Student: Which surface of the bacterial ribonuclease VapC does this 86-residue minibinder cover?

The target is: MVIDTMVFAYALLRVEDRYEQAIAALETVDKIVVPDSLFAELGNVIWQWIQFRQLPLQLGLDTLQDAEALVDVMIPSSQIRDAALRLAVEASHSFYDTLFVATAIQSDTQVLTYDQKLAAKFGDRIILLE

The starting binder is: DILEIILMKYLKRKAPGERITPEQKERAVEEFRGQVSEDLFQALLAYAVAKMSPGGDVDAVRRRYGFSDDELERYVDRLLEMARAQ

Tutor: It covers a mostly helical patch, where the target's nonpolar Leu12, Ile23, Ala69 and Leu70 lie among its acidic Glu27, Asp30, Asp66, Glu68 and Asp72. The binder meets them with helix 1, helix 3 and the following loop. All structures and outcomes here are computed, not measured. Each candidate is compared with the parent, the best design so far.

Student: What happens with I2M in helix 1 and V49K in helix 3?

Tutor: The candidate ranks worse. In the parent, Ile2 rests against target Leu12, Ile23 and Leu70, and Val49 against target Gln65. The altered binder cannot be placed reliably, so its contacts are unknown and neither swap can be singled out.

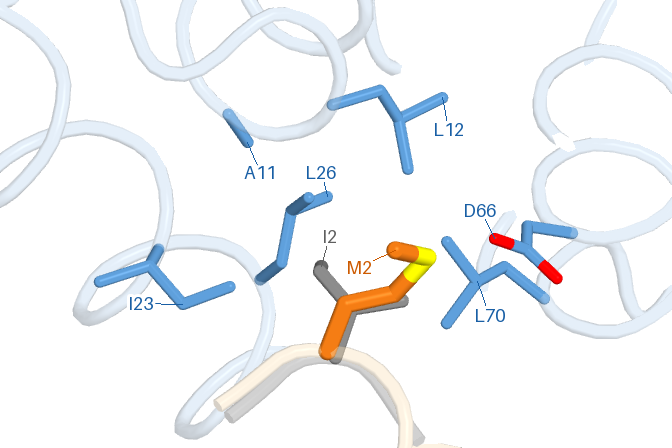
I2M is shown near target Leu12, Ile23 and Leu70, with the old side chain gray, the new one orange and target residues blue. The close-ups each come from a single predicted structure, whose polar contacts are dashed; the text counts only contacts that most of the models share.

Student: How about I5V in helix 1, with S53A in the loop after helix 3?

Tutor: The modelled interface improves, and both swaps carry forward. Binder Val5 keeps target Glu27 but gives up Leu70, while binder Met8 gains contact with Glu27. Binder Ala53 settles against target Ala69, which serine only grazes. A methyl group may suit that nonpolar neighbour better than a hydroxyl, though either swap could be responsible.

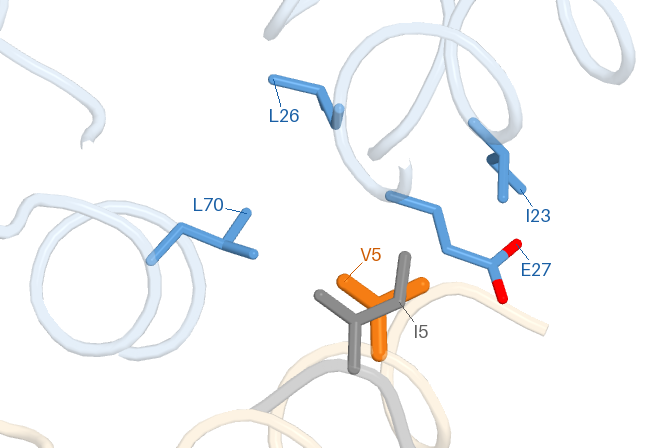
I5V is shown with target Ile23, Leu26, Glu27 and Leu70.

Student: And E26R in helix 2, with D70E in helix 5?

Tutor: Predicted affinity is higher, making this the parent. Binder Glu26 puts a negative charge beside target Glu27, whereas Arg26 forms a salt bridge with it. Turning repulsion into attraction is the likely explanation, since binder position 70 has no lasting target contact either way, but the swaps are not tested separately.

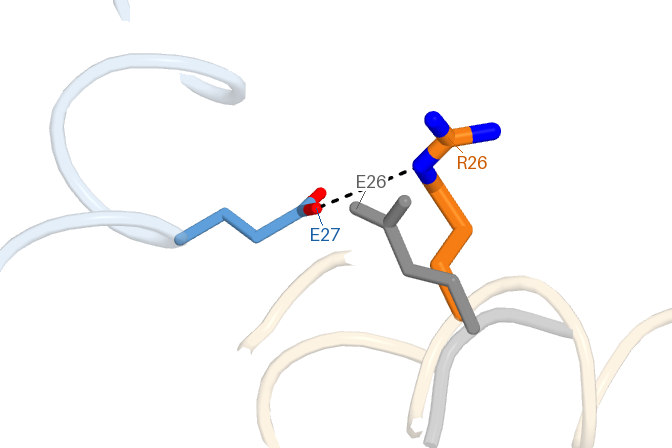
E26R is shown beside target Glu27.

Student: What do P22L in helix 2 and A53V do?

Tutor: This candidate ranks better, and both swaps stay. Binder Leu22 reaches target Glu27 and Thr28, where proline has no steady contact. Binder Val53 extends alanine's contact with target Ala69 to Gln65 and Glu68. Both larger side chains cover more surface, which plausibly helps.

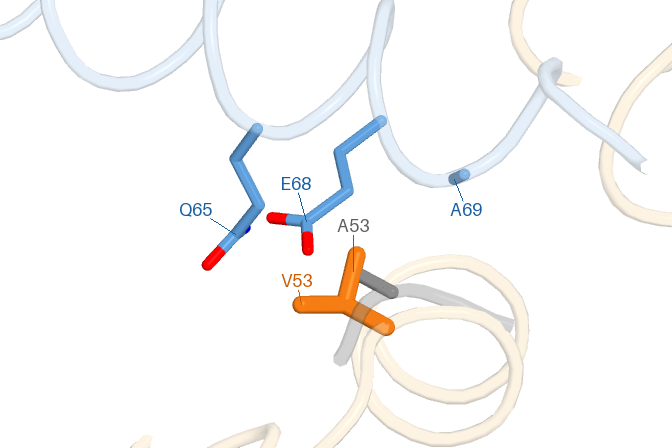
A53V is shown with target Gln65, Glu68 and Ala69.

Student: What about V5Y, with M52L in helix 3?

Tutor: The modelled interface deteriorates sharply. Binder Tyr5 keeps target Glu27, adds contact with Leu26 and Leu70, and hydrogen-bonds to the backbone of Leu26 and Val29. Binder Leu52 touches target Ala69 as methionine does, but binder Met8 loses Glu27. The ring may displace its helix, though the contacts alone do not explain so large a drop.

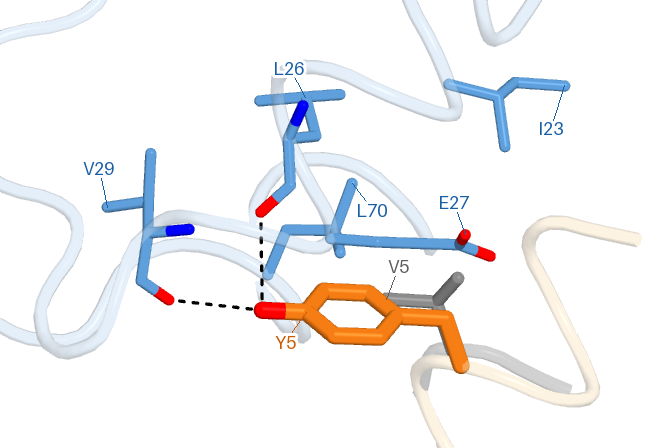
V5Y is shown with target Leu26, Glu27, Val29 and Leu70.

Student: How does L22Y with V49A fare?

Tutor: It ranks far worse. Binder Tyr22 only brushes target Glu27 and loses Thr28, while binder Ala49 scarcely reaches target Gln65. Binder Met8 also loses Glu27. Tyrosine may fit poorly, alanine may be too short, or both.

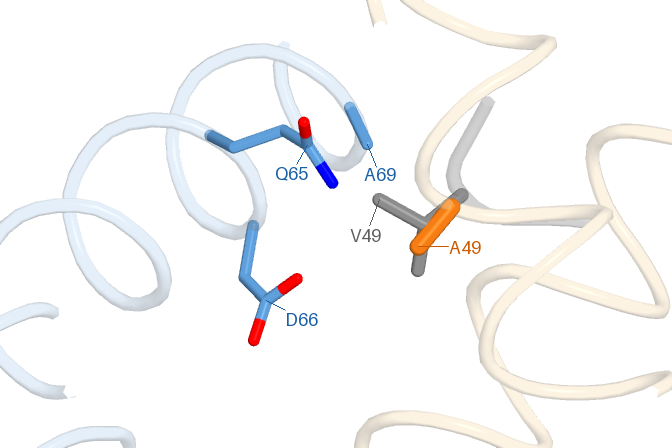
V49A is shown with target Gln65, Asp66 and Ala69.

Student: And I6R in helix 1, with V53L?

Tutor: Predicted affinity is far lower, and no dependable binding arrangement emerges. The parent's Ile6 lies against target Asp66, Ala69 and Leu70, so arginine may bring charge into a partly nonpolar spot. Leucine could also fit poorly where binder Val53 meets target Gln65, Glu68 and Ala69.

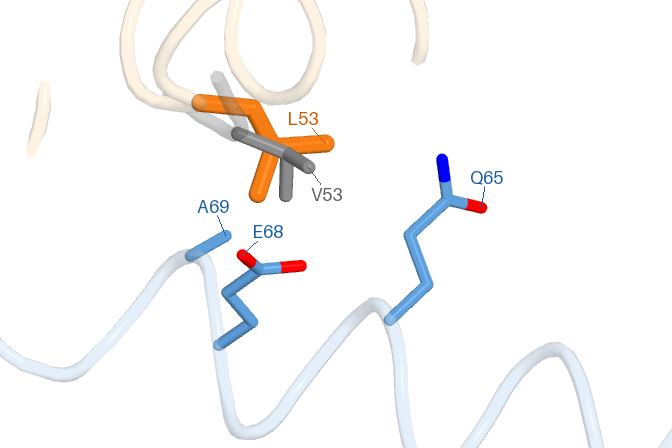
V53L is shown with target Gln65, Glu68 and Ala69.

Student: What comes of D1E at the binder's N terminus, with R26I?

Tutor: A far worse ranking. Binder Ile26 cannot make arginine's salt bridge to target Glu27, and binder Val53 loses target Gln65. Binder residue 1 only skims the target around Arg14 in either form, so the missing bridge is the likelier cause.

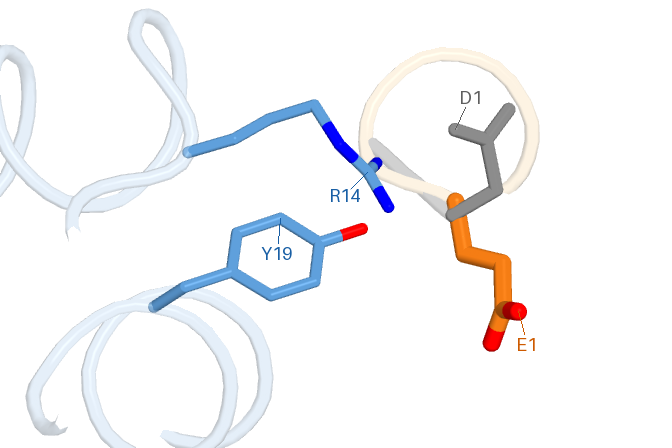
D1E is shown with target Arg14 and Tyr19.

Student: Suppose helix 1 takes L3R and K9L?

Tutor: That ranks far worse, with the binder's placement uncertain. The parent's Lys9 lies along target Leu70 and pairs with Asp72, and leucine cannot supply that charge. Binder Leu3 hardly meets target Asp66, but its swap may contribute too.

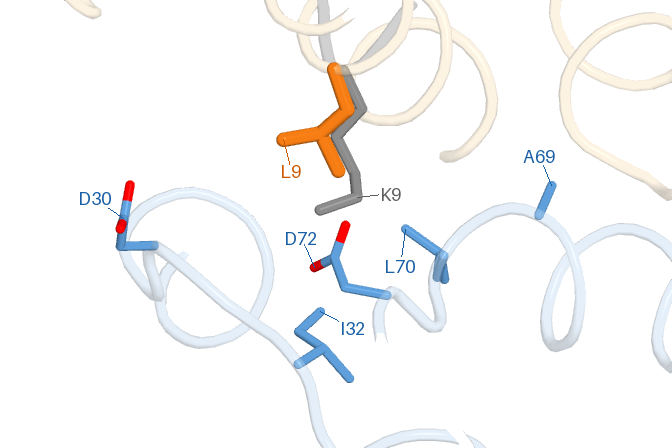
K9L is laid onto the parent's pose, near target Asp30, Leu70 and Asp72.

Student: What about I6M and V49S?

Tutor: The modelled interface deteriorates greatly. Binder Met6 keeps isoleucine's partners, but Ser49 lets go of target Gln65. Binder Lys9 trades target Leu70 and the Asp72 bridge for a hydrogen bond to the Val29 backbone, and binder Val5 gains target Ile23. This suggests that helix 1 shifts unfavourably.

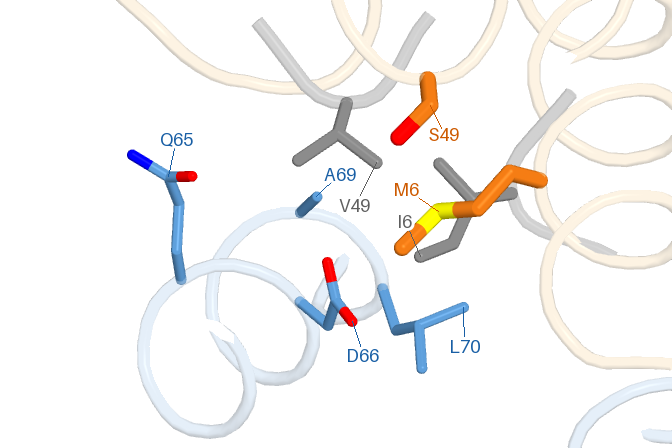
I6M and V49S are shown with target Gln65, Asp66, Ala69 and Leu70.

Student: And V5H with K12H, both in helix 1?

Tutor: Predicted affinity is much lower. Binder His5 still meets target Glu27, but His12 loses lysine's salt bridge and backbone hydrogen bond to target Asp30. Histidine is shorter and mostly neutral, probably a poor substitute there. Binder Ile2 also loses target Ile23, and binder Met8 and Leu22 lose Glu27.

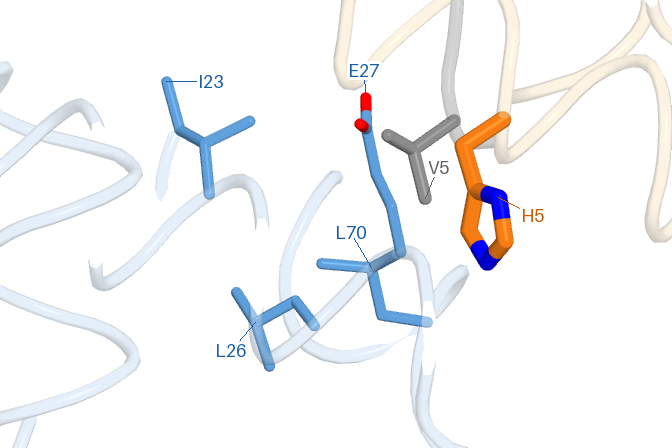
V5H is shown with target Ile23, Leu26, Glu27 and Leu70.

Student: How about L22P, with P54G in the loop?

Tutor: The ranking is essentially unchanged. Binder Pro22 gives up most of leucine's contact with target Glu27 and Thr28. Binder Gly54 replaces proline's packing against target Glu68 with a backbone hydrogen bond, and binder Lys9 gains a hydrogen bond to the backbone of target Leu70. Gains may offset losses, and the parent stays.

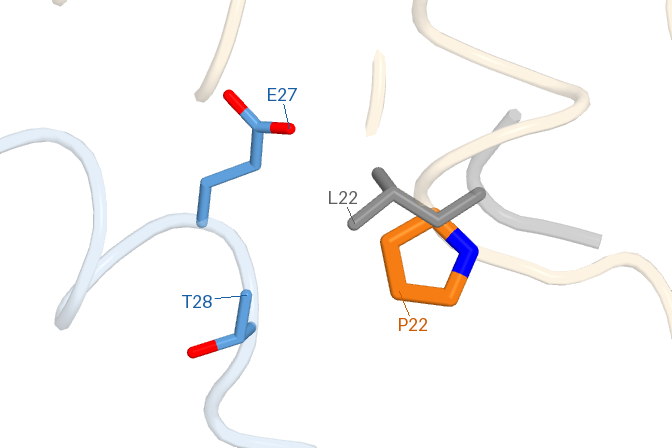
L22P is shown with target Glu27 and Thr28.

Student: What do F41Y in helix 3 and V53A give?

Tutor: About the same predicted affinity, so neither is kept. Binder position 41 has no persistent target contact with either ring. Binder Ala53 retains target Ala69 but loses Gln65 and Glu68, suggesting that valine's extra reach is dispensable here.

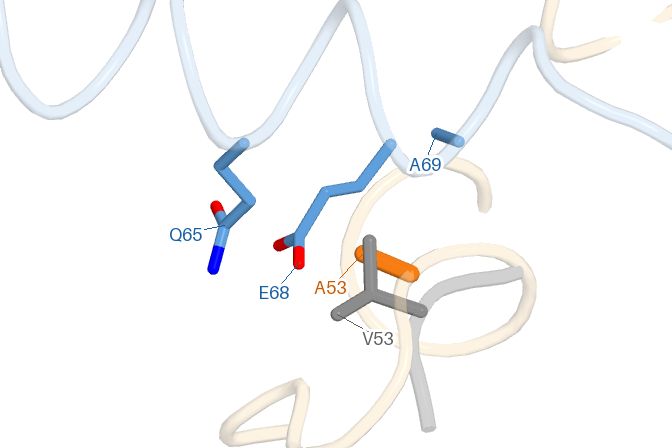
V53A is shown with target Gln65, Glu68 and Ala69.

Student: And K9M with M52I?

Tutor: The candidate ranks far worse and yields no trustworthy complex. Methionine resembles the stalk of binder Lys9 but lacks the charge that pairs with target Asp72. Branched isoleucine might also disturb the fit of binder position 52 against target Ala69.

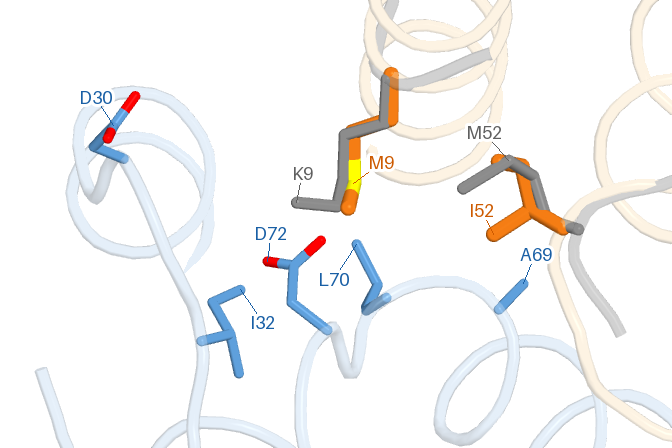
K9M and M52I are laid onto the parent's pose, near target Ala69, Leu70 and Asp72.

Student: What happens with V5M and R26M?

Tutor: Predicted affinity falls steeply. Binder Met5 adds target Leu26 and Leu70, but the salt bridge from binder position 26 to target Glu27 disappears, and binder Met8 and Leu22 lose that glutamate too. The added nonpolar contact apparently cannot compensate, or itself crowds the site.

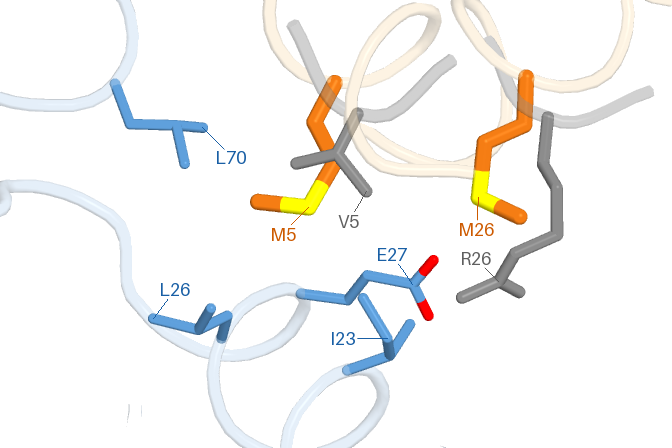
V5M and R26M are shown with target Ile23, Leu26, Glu27 and Leu70.

Student: How does D1G with V53A compare?

Tutor: It ranks about level with the parent, which stays. Binder residue 1 exchanges a glancing contact with target Arg14 for one with Ile23, and binder Ala53 again keeps only target Ala69. Neither change seems to matter much.

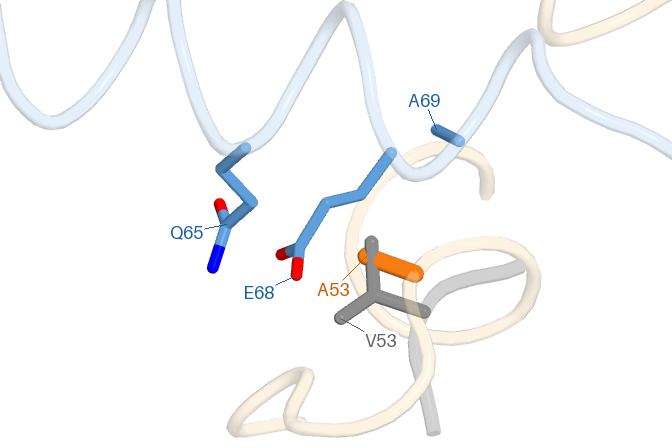
V53A is shown beside target Gln65, Glu68 and Ala69.

Student: Which design is best overall?

Tutor: The one carrying I5V, P22L, E26R, D70E and, by way of alanine, S53V. It ranks far better than the start, and its interface is confidently predicted.

Its sequence is: DILEVILMKYLKRKAPGERITLEQKRRAVEEFRGQVSEDLFQALLAYAVAKMVPGGDVDAVRRRYGFSDEELERYVDRLLEMARAQ

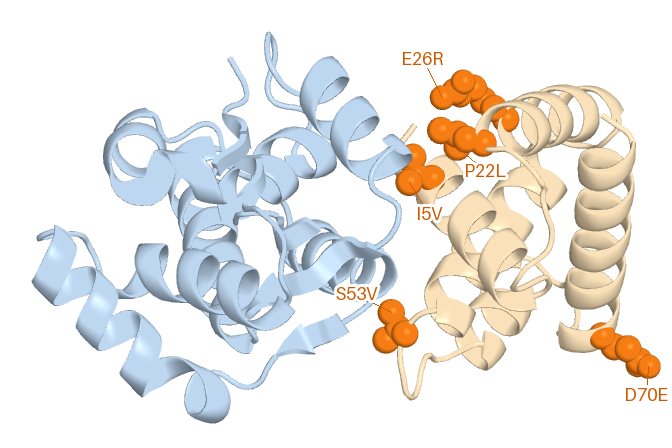
The final complex shows the target in pale blue and the binder in pale orange, with side chains that differ from the start as orange spheres.

Student: So what does this target want from a binder?

Tutor: The predictions favor a nonpolar centre with positive charges around it. Binder Ile2 and Ile6 cover the patch around target Leu70, while binder Val49 and Met52 meet target Gln65 and Ala69. Binder Lys9, Lys12 and Arg26 pair with target Asp72, Asp30 and Glu27, respectively. Compact Val5, with Met8 and Leu22, completes the binder's contacts around that glutamate.

There is some latitude: binder position 53 accepts alanine or valine, and Pro22 is tolerated alongside Gly54. Because the swaps come in pairs, the warnings are inferences. On the binder, avoid removing the positive charge at 9, 12 or 26, putting bulky residues at 5, or replacing the branched nonpolar side chains at 2, 6 and 49.